# Minibinder design against a glutathione S-transferase

The target is a glutathione S-transferase from Roseobacteraceae.

Target sequence: MSLHLMSHALCLYVQRVAISLAEKGVPFKRTYIDLANKPEWFLSISPLGKTPILVVGDQPIFEPVAILEYLEETQDIPLHPADPIARAQHRGWVEFSSSILNDIAKFYATREPKIFDDAISSLGQKFARIEERLGGGHYFEDDRFTMIDAAFGPIFGTSIPSTR

Starting binder sequence: QETLAERMIEELKDLFRKFIEKKPDNDDEFDFDFDDEKMFEFFQKTRKIFKDHLTAVKKKKRRKR

Every structure and binding effect described here is computed rather than measured.

1. The first candidate is A5->Q + F30->Y + T46->V. In the starting binder, A5 (helix 1) rests on target F127 and A128, loop residue F30 has no steady contact, and T46 (helix 2) touches target F107. With these mutations, predicted affinity holds about steady, so the starting design remains the baseline. Q5 hydrogen-bonds to the backbone of target G124, Y30 stays free, and V46 adds target I104. Valine resembles threonine in size and plausibly suits these nonpolar neighbours.

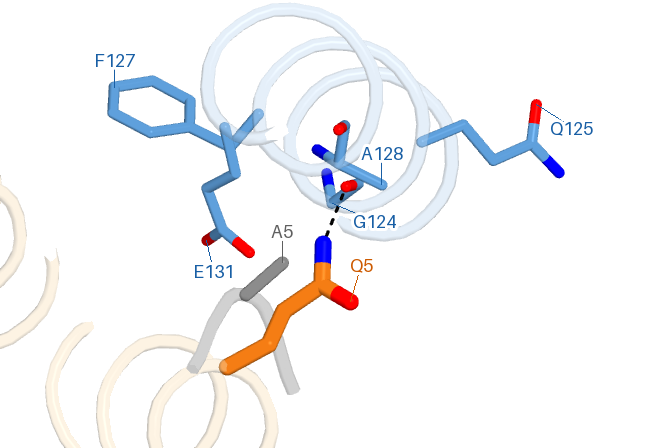
A5->Q near target G124, F127 and A128, with the old side chain gray, the new one orange and target residues blue. In every panel, a dashed line is a polar contact in that particular model; the discussion ignores those that don't recur across predictions.

2. A5->Y + F50->Y + K58->L alters both helices. A5 lies on target F127 and A128, F50 sits among target I104, F127, I155 and F156, and K58 grazes the target's G135–Y139 loop. Carrying these mutations, the binder is probably weaker than the baseline. No reliable pose emerges. A hydroxyl in the nonpolar pocket or crowding at position 5 could be responsible, but neither is tested alone.

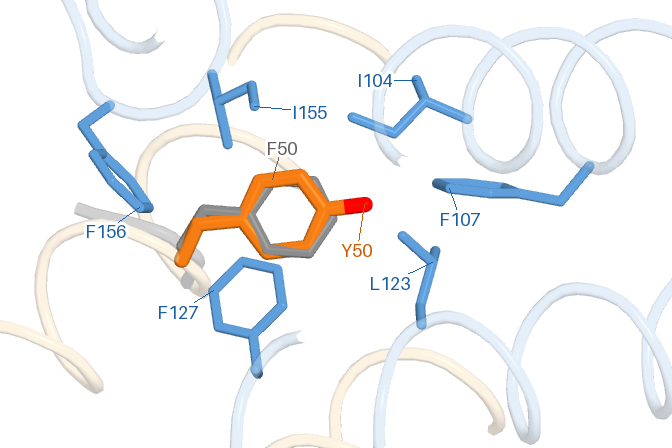
F50->Y beside target I104, F127, I155 and F156.

3. In L12->A + F42->Y, the original helix 1 leucine contacts target I120, and the helix 2 phenylalanine contacts target F107 and Y108. According to the prediction, the pair makes the binder worse at holding the target. Its placement becomes uncertain. Alanine removes nonpolar bulk and tyrosine adds a polar group, so either might disturb the packing.

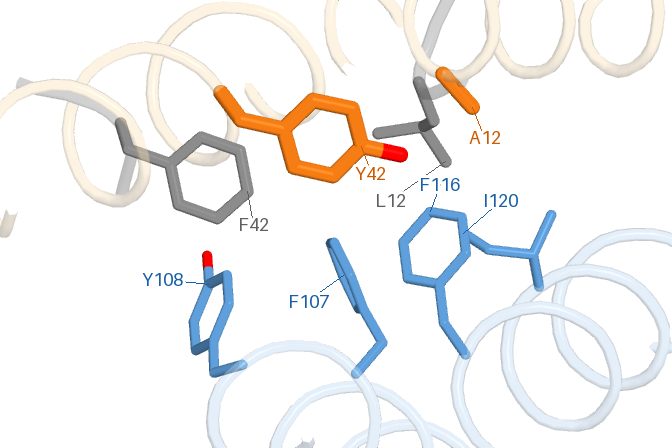
F42->Y + L12->A laid onto the earlier pose, near target F107, Y108, F116 and I120.

4. T46->D replaces the helix 2 threonine that lies against target F107. The calculation suggests far poorer binding, and it finds no dependable pose. The likely cause is the cost of stripping water from a carboxylate beside an aromatic ring, where uncharged valine was tolerated.

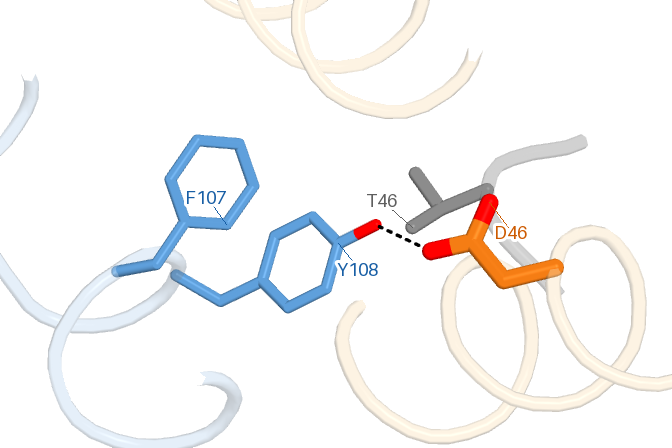
T46->D beside target F107 and Y108.

5. L4->H changes a helix 1 residue that only brushes target E131. With histidine introduced, computed affinity stays about level. H4 packs against E131, while binder K60 loses its salt bridge to that glutamate, so the two changes may offset each other.

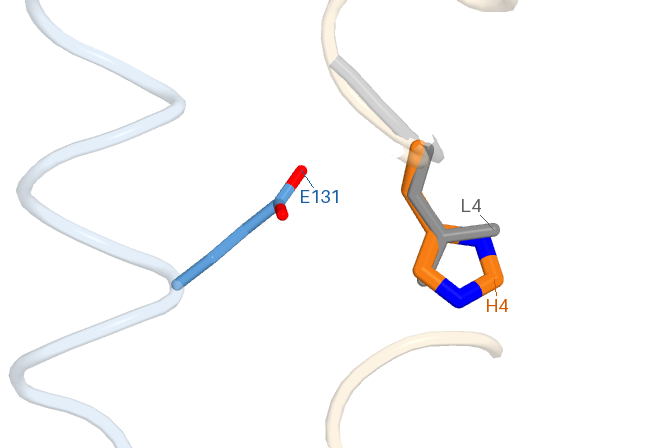
L4->H beside target E131.

6. D28->Q removes a charge from the binder's loop, at a position without steady target contact. Carrying it, the binder is expected to bind much like the baseline. Q28 also stays clear of the target, consistent with the neutral result.

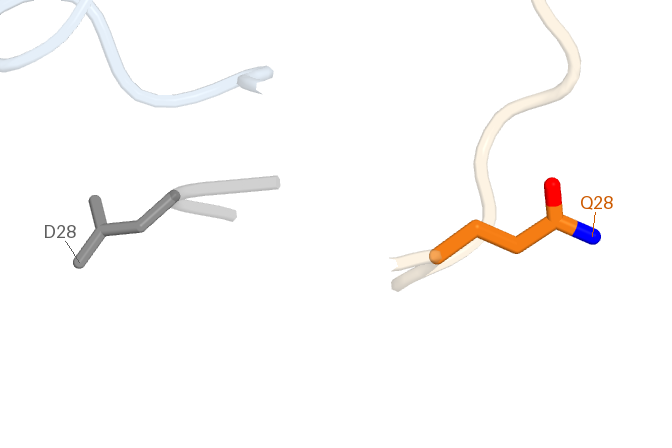
D28->Q with the old binder laid onto the new pose and no target residue close enough to draw.

7. F30->K + T46->R puts positive charges at a loop position with no steady contact and at the helix 2 position touching target F107. According to the prediction, the binder becomes far worse at holding the target. No pose is trustworthy. F30->K may contribute, but this result and T46->D together suggest that position 46 accommodates charge of either sign poorly.

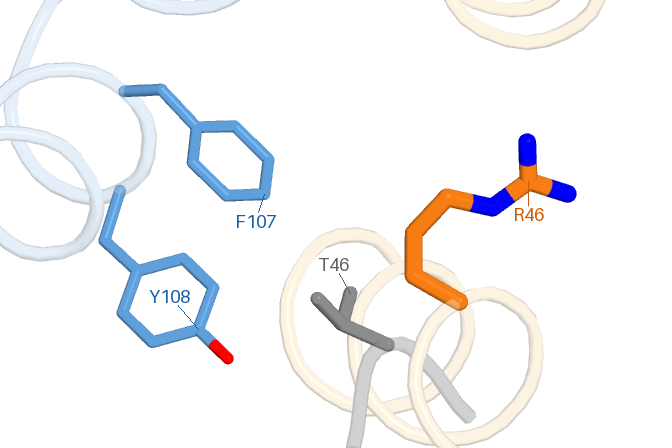
T46->R laid onto the earlier pose, beside target F107 and Y108.

8. The next candidate is L12->F + R47->K. Binder L12 touches target I120, and R47 in helix 2 lies on target G157. Modelling suggests essentially unchanged binding. F12 extends to target F107 and L123, K47 keeps G157, and binder M39 picks up target L10. There seems to be room for a ring at position 12, though the pair brings no net gain.

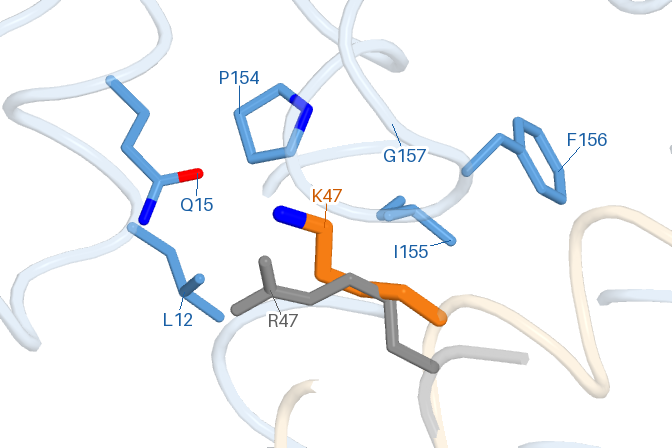
R47->K near target Q15, P154 and G157.

9. K59->Q affects a helix 2 lysine that has no lasting contact with the target. With glutamine introduced, predicted affinity hardly moves. Q59 makes no steady contact either, so this charge appears dispensable.

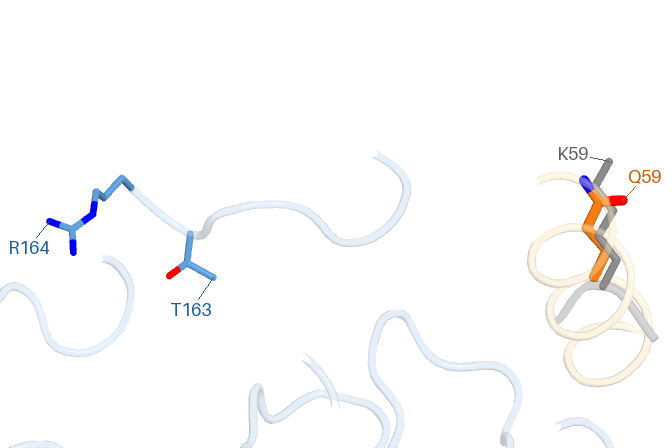
K59->Q with target T163 and R164.

10. I9->V shortens a helix 1 side chain that meets target I120, L123 and G124. Carrying it, the binder is probably no different in strength from the baseline. V9 retains only I120, while binder F30 gains target R111. Position 9 apparently tolerates a slightly smaller hydrophobic residue.

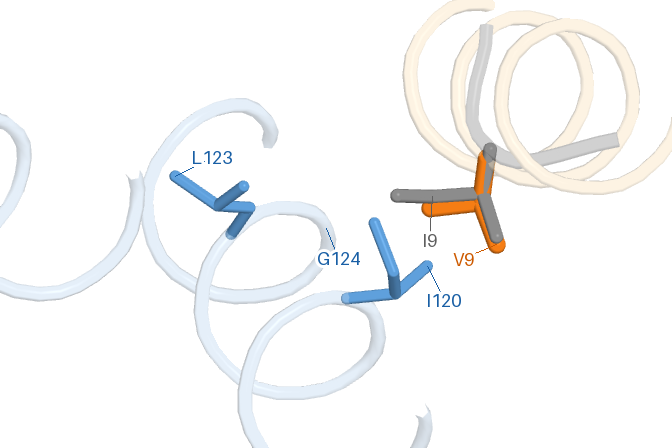
I9->V near target I120, L123 and G124.

11. F16->V + F32->V + F43->W changes three phenylalanines. F16 (helix 1) contacts target F107 and F116, F32 (loop) grazes target Y108, and F43 (helix 2) leans on Y108. The prediction leaves the binder about as good at holding the target, and the starting design is still the baseline. V16 keeps its partners, V32 meets target R111, and W43 spans target L12, I104 and Y108, with its backbone hydrogen-bonded to Y108. Binder L12 loses target I120, so gains and losses may balance.

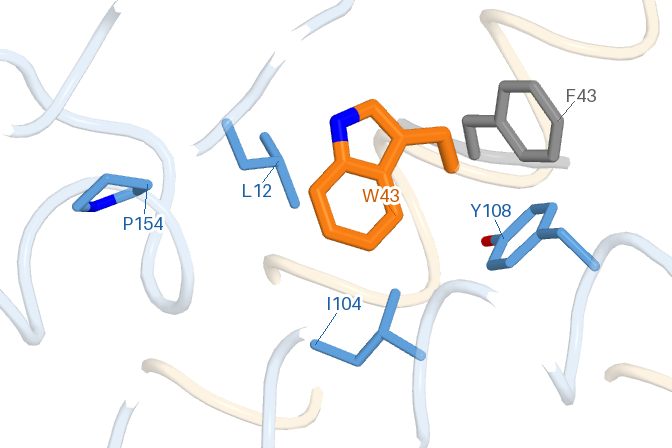
F43->W among target L12, I104, Y108 and P154.

12. F16->W + L54->Y enlarges a residue in each helix. F16 touches target F107 and F116, and L54 touches target L134 and F156. The calculation suggests better binding, and this candidate becomes the baseline. W16 keeps its partners, adds target T110 and R111, and hydrogen-bonds to the T110 backbone. Y54 extends to target T158, while binder K60 loses its salt bridge. Both rings offer broad surfaces and a polar group, which plausibly suits the borders of a hydrophobic patch, but their contributions cannot be separated.

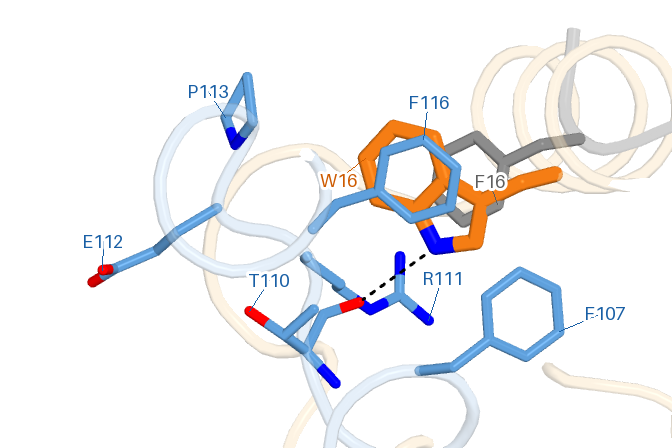
F16->W beside target F107, T110, R111 and F116.

13. D28->W places a large aromatic residue at a loop position that has no steady target contact. With it introduced, predicted affinity falls. W28 makes no steady contact either. Elsewhere, binder F43, H53 and Y54 lose target L10, E131 and T158 respectively, while other contacts form. Since glutamine was tolerated, losing the charge is an unlikely cause, and the local contacts offer no explanation.

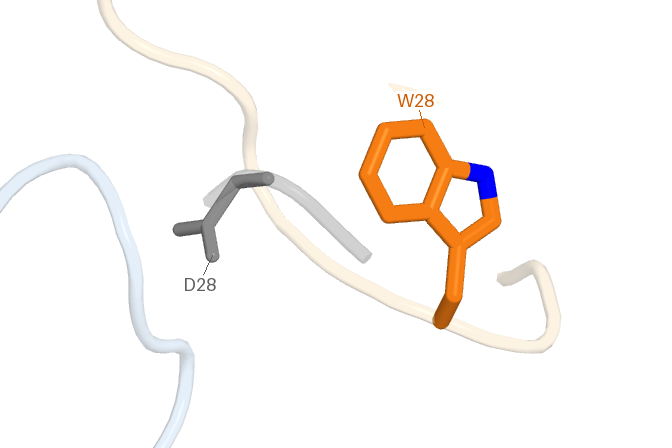
D28->W with the old binder laid onto the new pose and no target residue near enough to show.

14. H53->F replaces a helix 2 histidine that packs against target F127 and E131 and hydrogen-bonds to the latter. Carrying it, the binder is probably stronger, and it becomes the baseline. F53 gives up the hydrogen bond but adds target I130 and F156, and binder K60 regains its salt bridge to E131. A nonpolar ring likely fits this largely hydrophobic site better and may leave the glutamate free for the lysine.

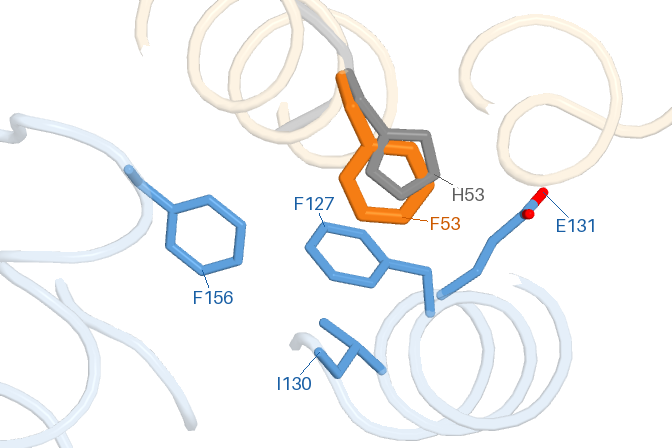
H53->F among target F127, I130, E131 and F156.

15. The candidate is L4->P + W16->Y + R47->Q. In the baseline, L4 touches target E131, and W16 covers target F107, R111 and F116. R47 lies on target G157 and hydrogen-bonds to target Q15 and the P154 backbone. According to the prediction, the binder holds the target about as well as before. P4 keeps E131, Y16 loses R111 but bonds to the target T110 backbone, and Q47 loses only Q15. Tyrosine seems able to do much of tryptophan's job here.

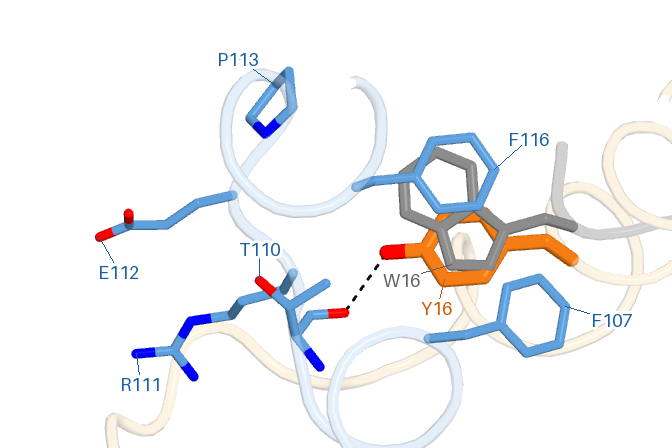
W16->Y beside target F107, T110, R111 and F116.

16. In L12->A + F32->I + F50->Q, the original L12 contacts target F107 and I120, loop residue F32 has no steady partner, and F50 fills the pocket of target I104, F127, I155 and F156. Modelling suggests poorer binding. A12 barely reaches its partners, and I32 stays free. Q50 hydrogen-bonds to the I155 backbone but loses I104 and F156. Reduced hydrophobic packing is the likely cost, though no single mutation can be blamed.

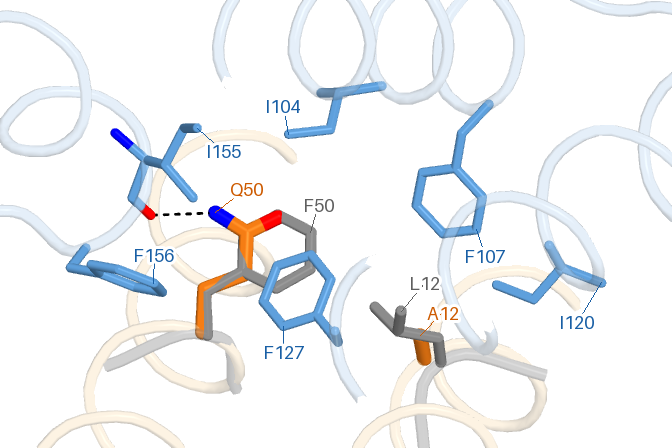
F50->Q + L12->A near target I104, F107, I120, F127, I155 and F156.

17. M8->Q + P24->I + F42->I spans the binder. M8 (helix 1) lies on target F127, P24 (loop) skims target R111, and F42 (helix 2) meets target F107 and Y108. With these introduced, computed affinity drops sharply. Q8 still touches F127 and I24 reaches target P113, but I42 has no steady contact, and binder W16 loses R111. Losing the ring at position 42 is a plausible cause, although a polar residue against F127 or a loop without its proline could also matter.

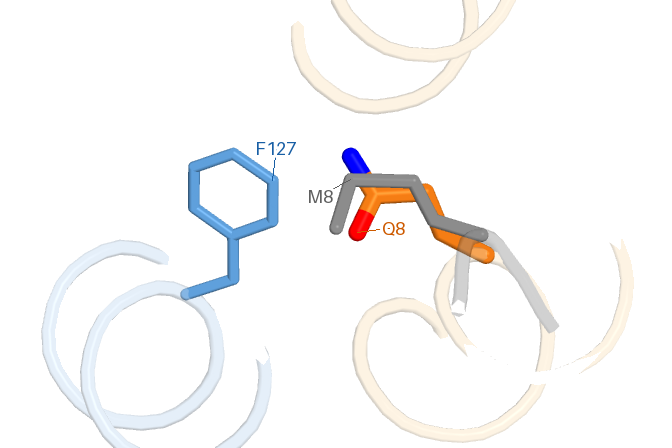
M8->Q beside target F127.

18. K23->L + E29->P changes the binder's loop, where K23 lies against the like-charged target R111 and E29 has no steady contact. Carrying both, the binder is expected to be about as strong as the baseline. L23 still touches R111, and P29 stays off the target. Any repulsion between the charges was perhaps small.

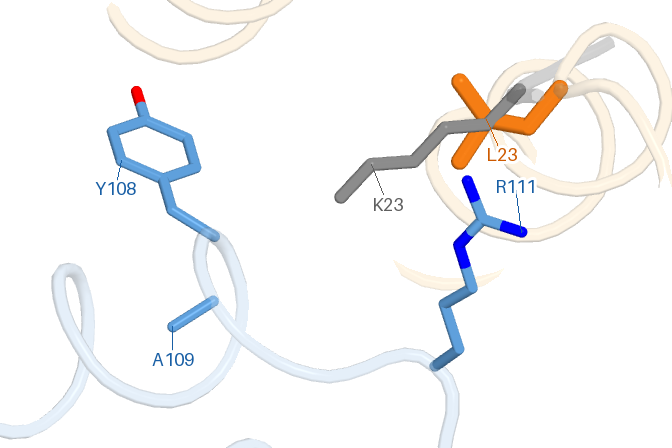
K23->L near target Y108, A109 and R111.

19. The candidate is I20->V + D25->E + F43->I. I20 (helix 1) touches target R111, D25 (loop) has no steady partner, and F43 (helix 2) contacts target L10 and Y108. According to the prediction, these mutations make the binder better at holding the target, and they are kept. V20 loses R111, E25 stays free, and I43 keeps the same partners. These contacts do not explain the gain.

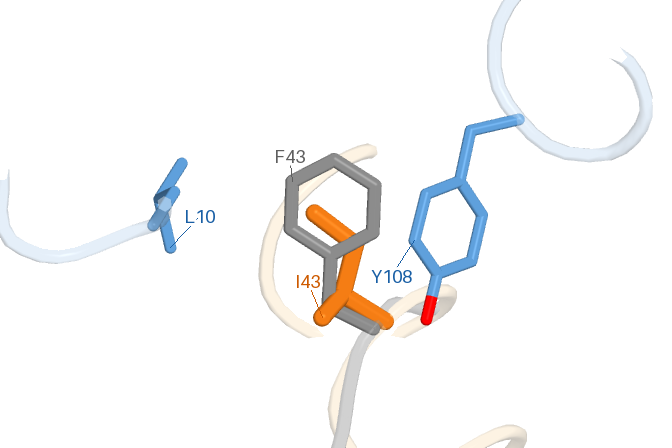
F43->I beside target L10 and Y108.

Candidate 19 is the best design overall, combining F16->W + I20->V + D25->E + F43->I + H53->F + L54->Y. It has a confidently modelled interface and is predicted to bind far better than the starting design.

Final binder sequence: QETLAERMIEELKDLWRKFVEKKPENDDEFDFDFDDEKMFEFIQKTRKIFKDFYTAVKKKKRRKR

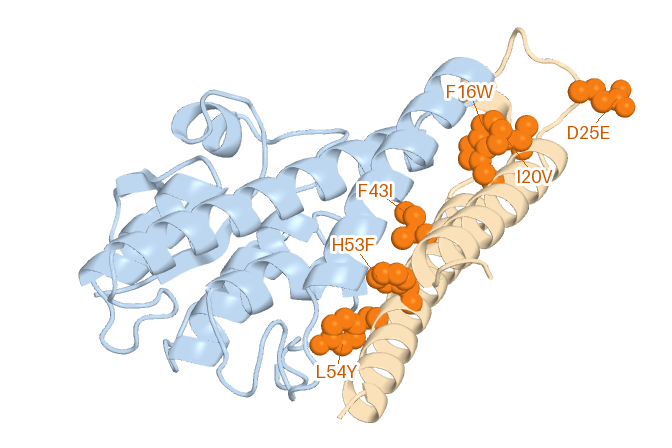
The final complex, with the target pale blue, the binder pale orange and side chains that differ from the start as orange spheres.

The predictions favor a binder that covers this target's hydrophobic face with two helices. Binder F50 and F53 suit the site around target F127, I155 and F156, with H53->F the only gain traced to a single mutation. Helix 1 contributes nonpolar side chains at positions 5, 8, 9 and 12 along target I120 to A128. Against target F107 and Y108, the predictions favor phenylalanine at 42, a hydrophobic residue at 43, and small, uncharged threonine or valine at 46.

At the borders, the favored residues are tryptophan or tyrosine at 16, within reach of the target T110 backbone, and tyrosine at 54. Binder K58, K60, K61 and R62 supply polar contacts to target E131 and the backbone that follows it, though the K60 salt bridge appears expendable.

Charge at position 46 is the clearest thing to avoid. Alanine at 12, tyrosine or glutamine at 50, and replacements for F42 are also suspect, although each was tested only alongside other mutations. The binder's loop accepts several substitutions, but tryptophan at 28 lowers predicted affinity even without touching the target.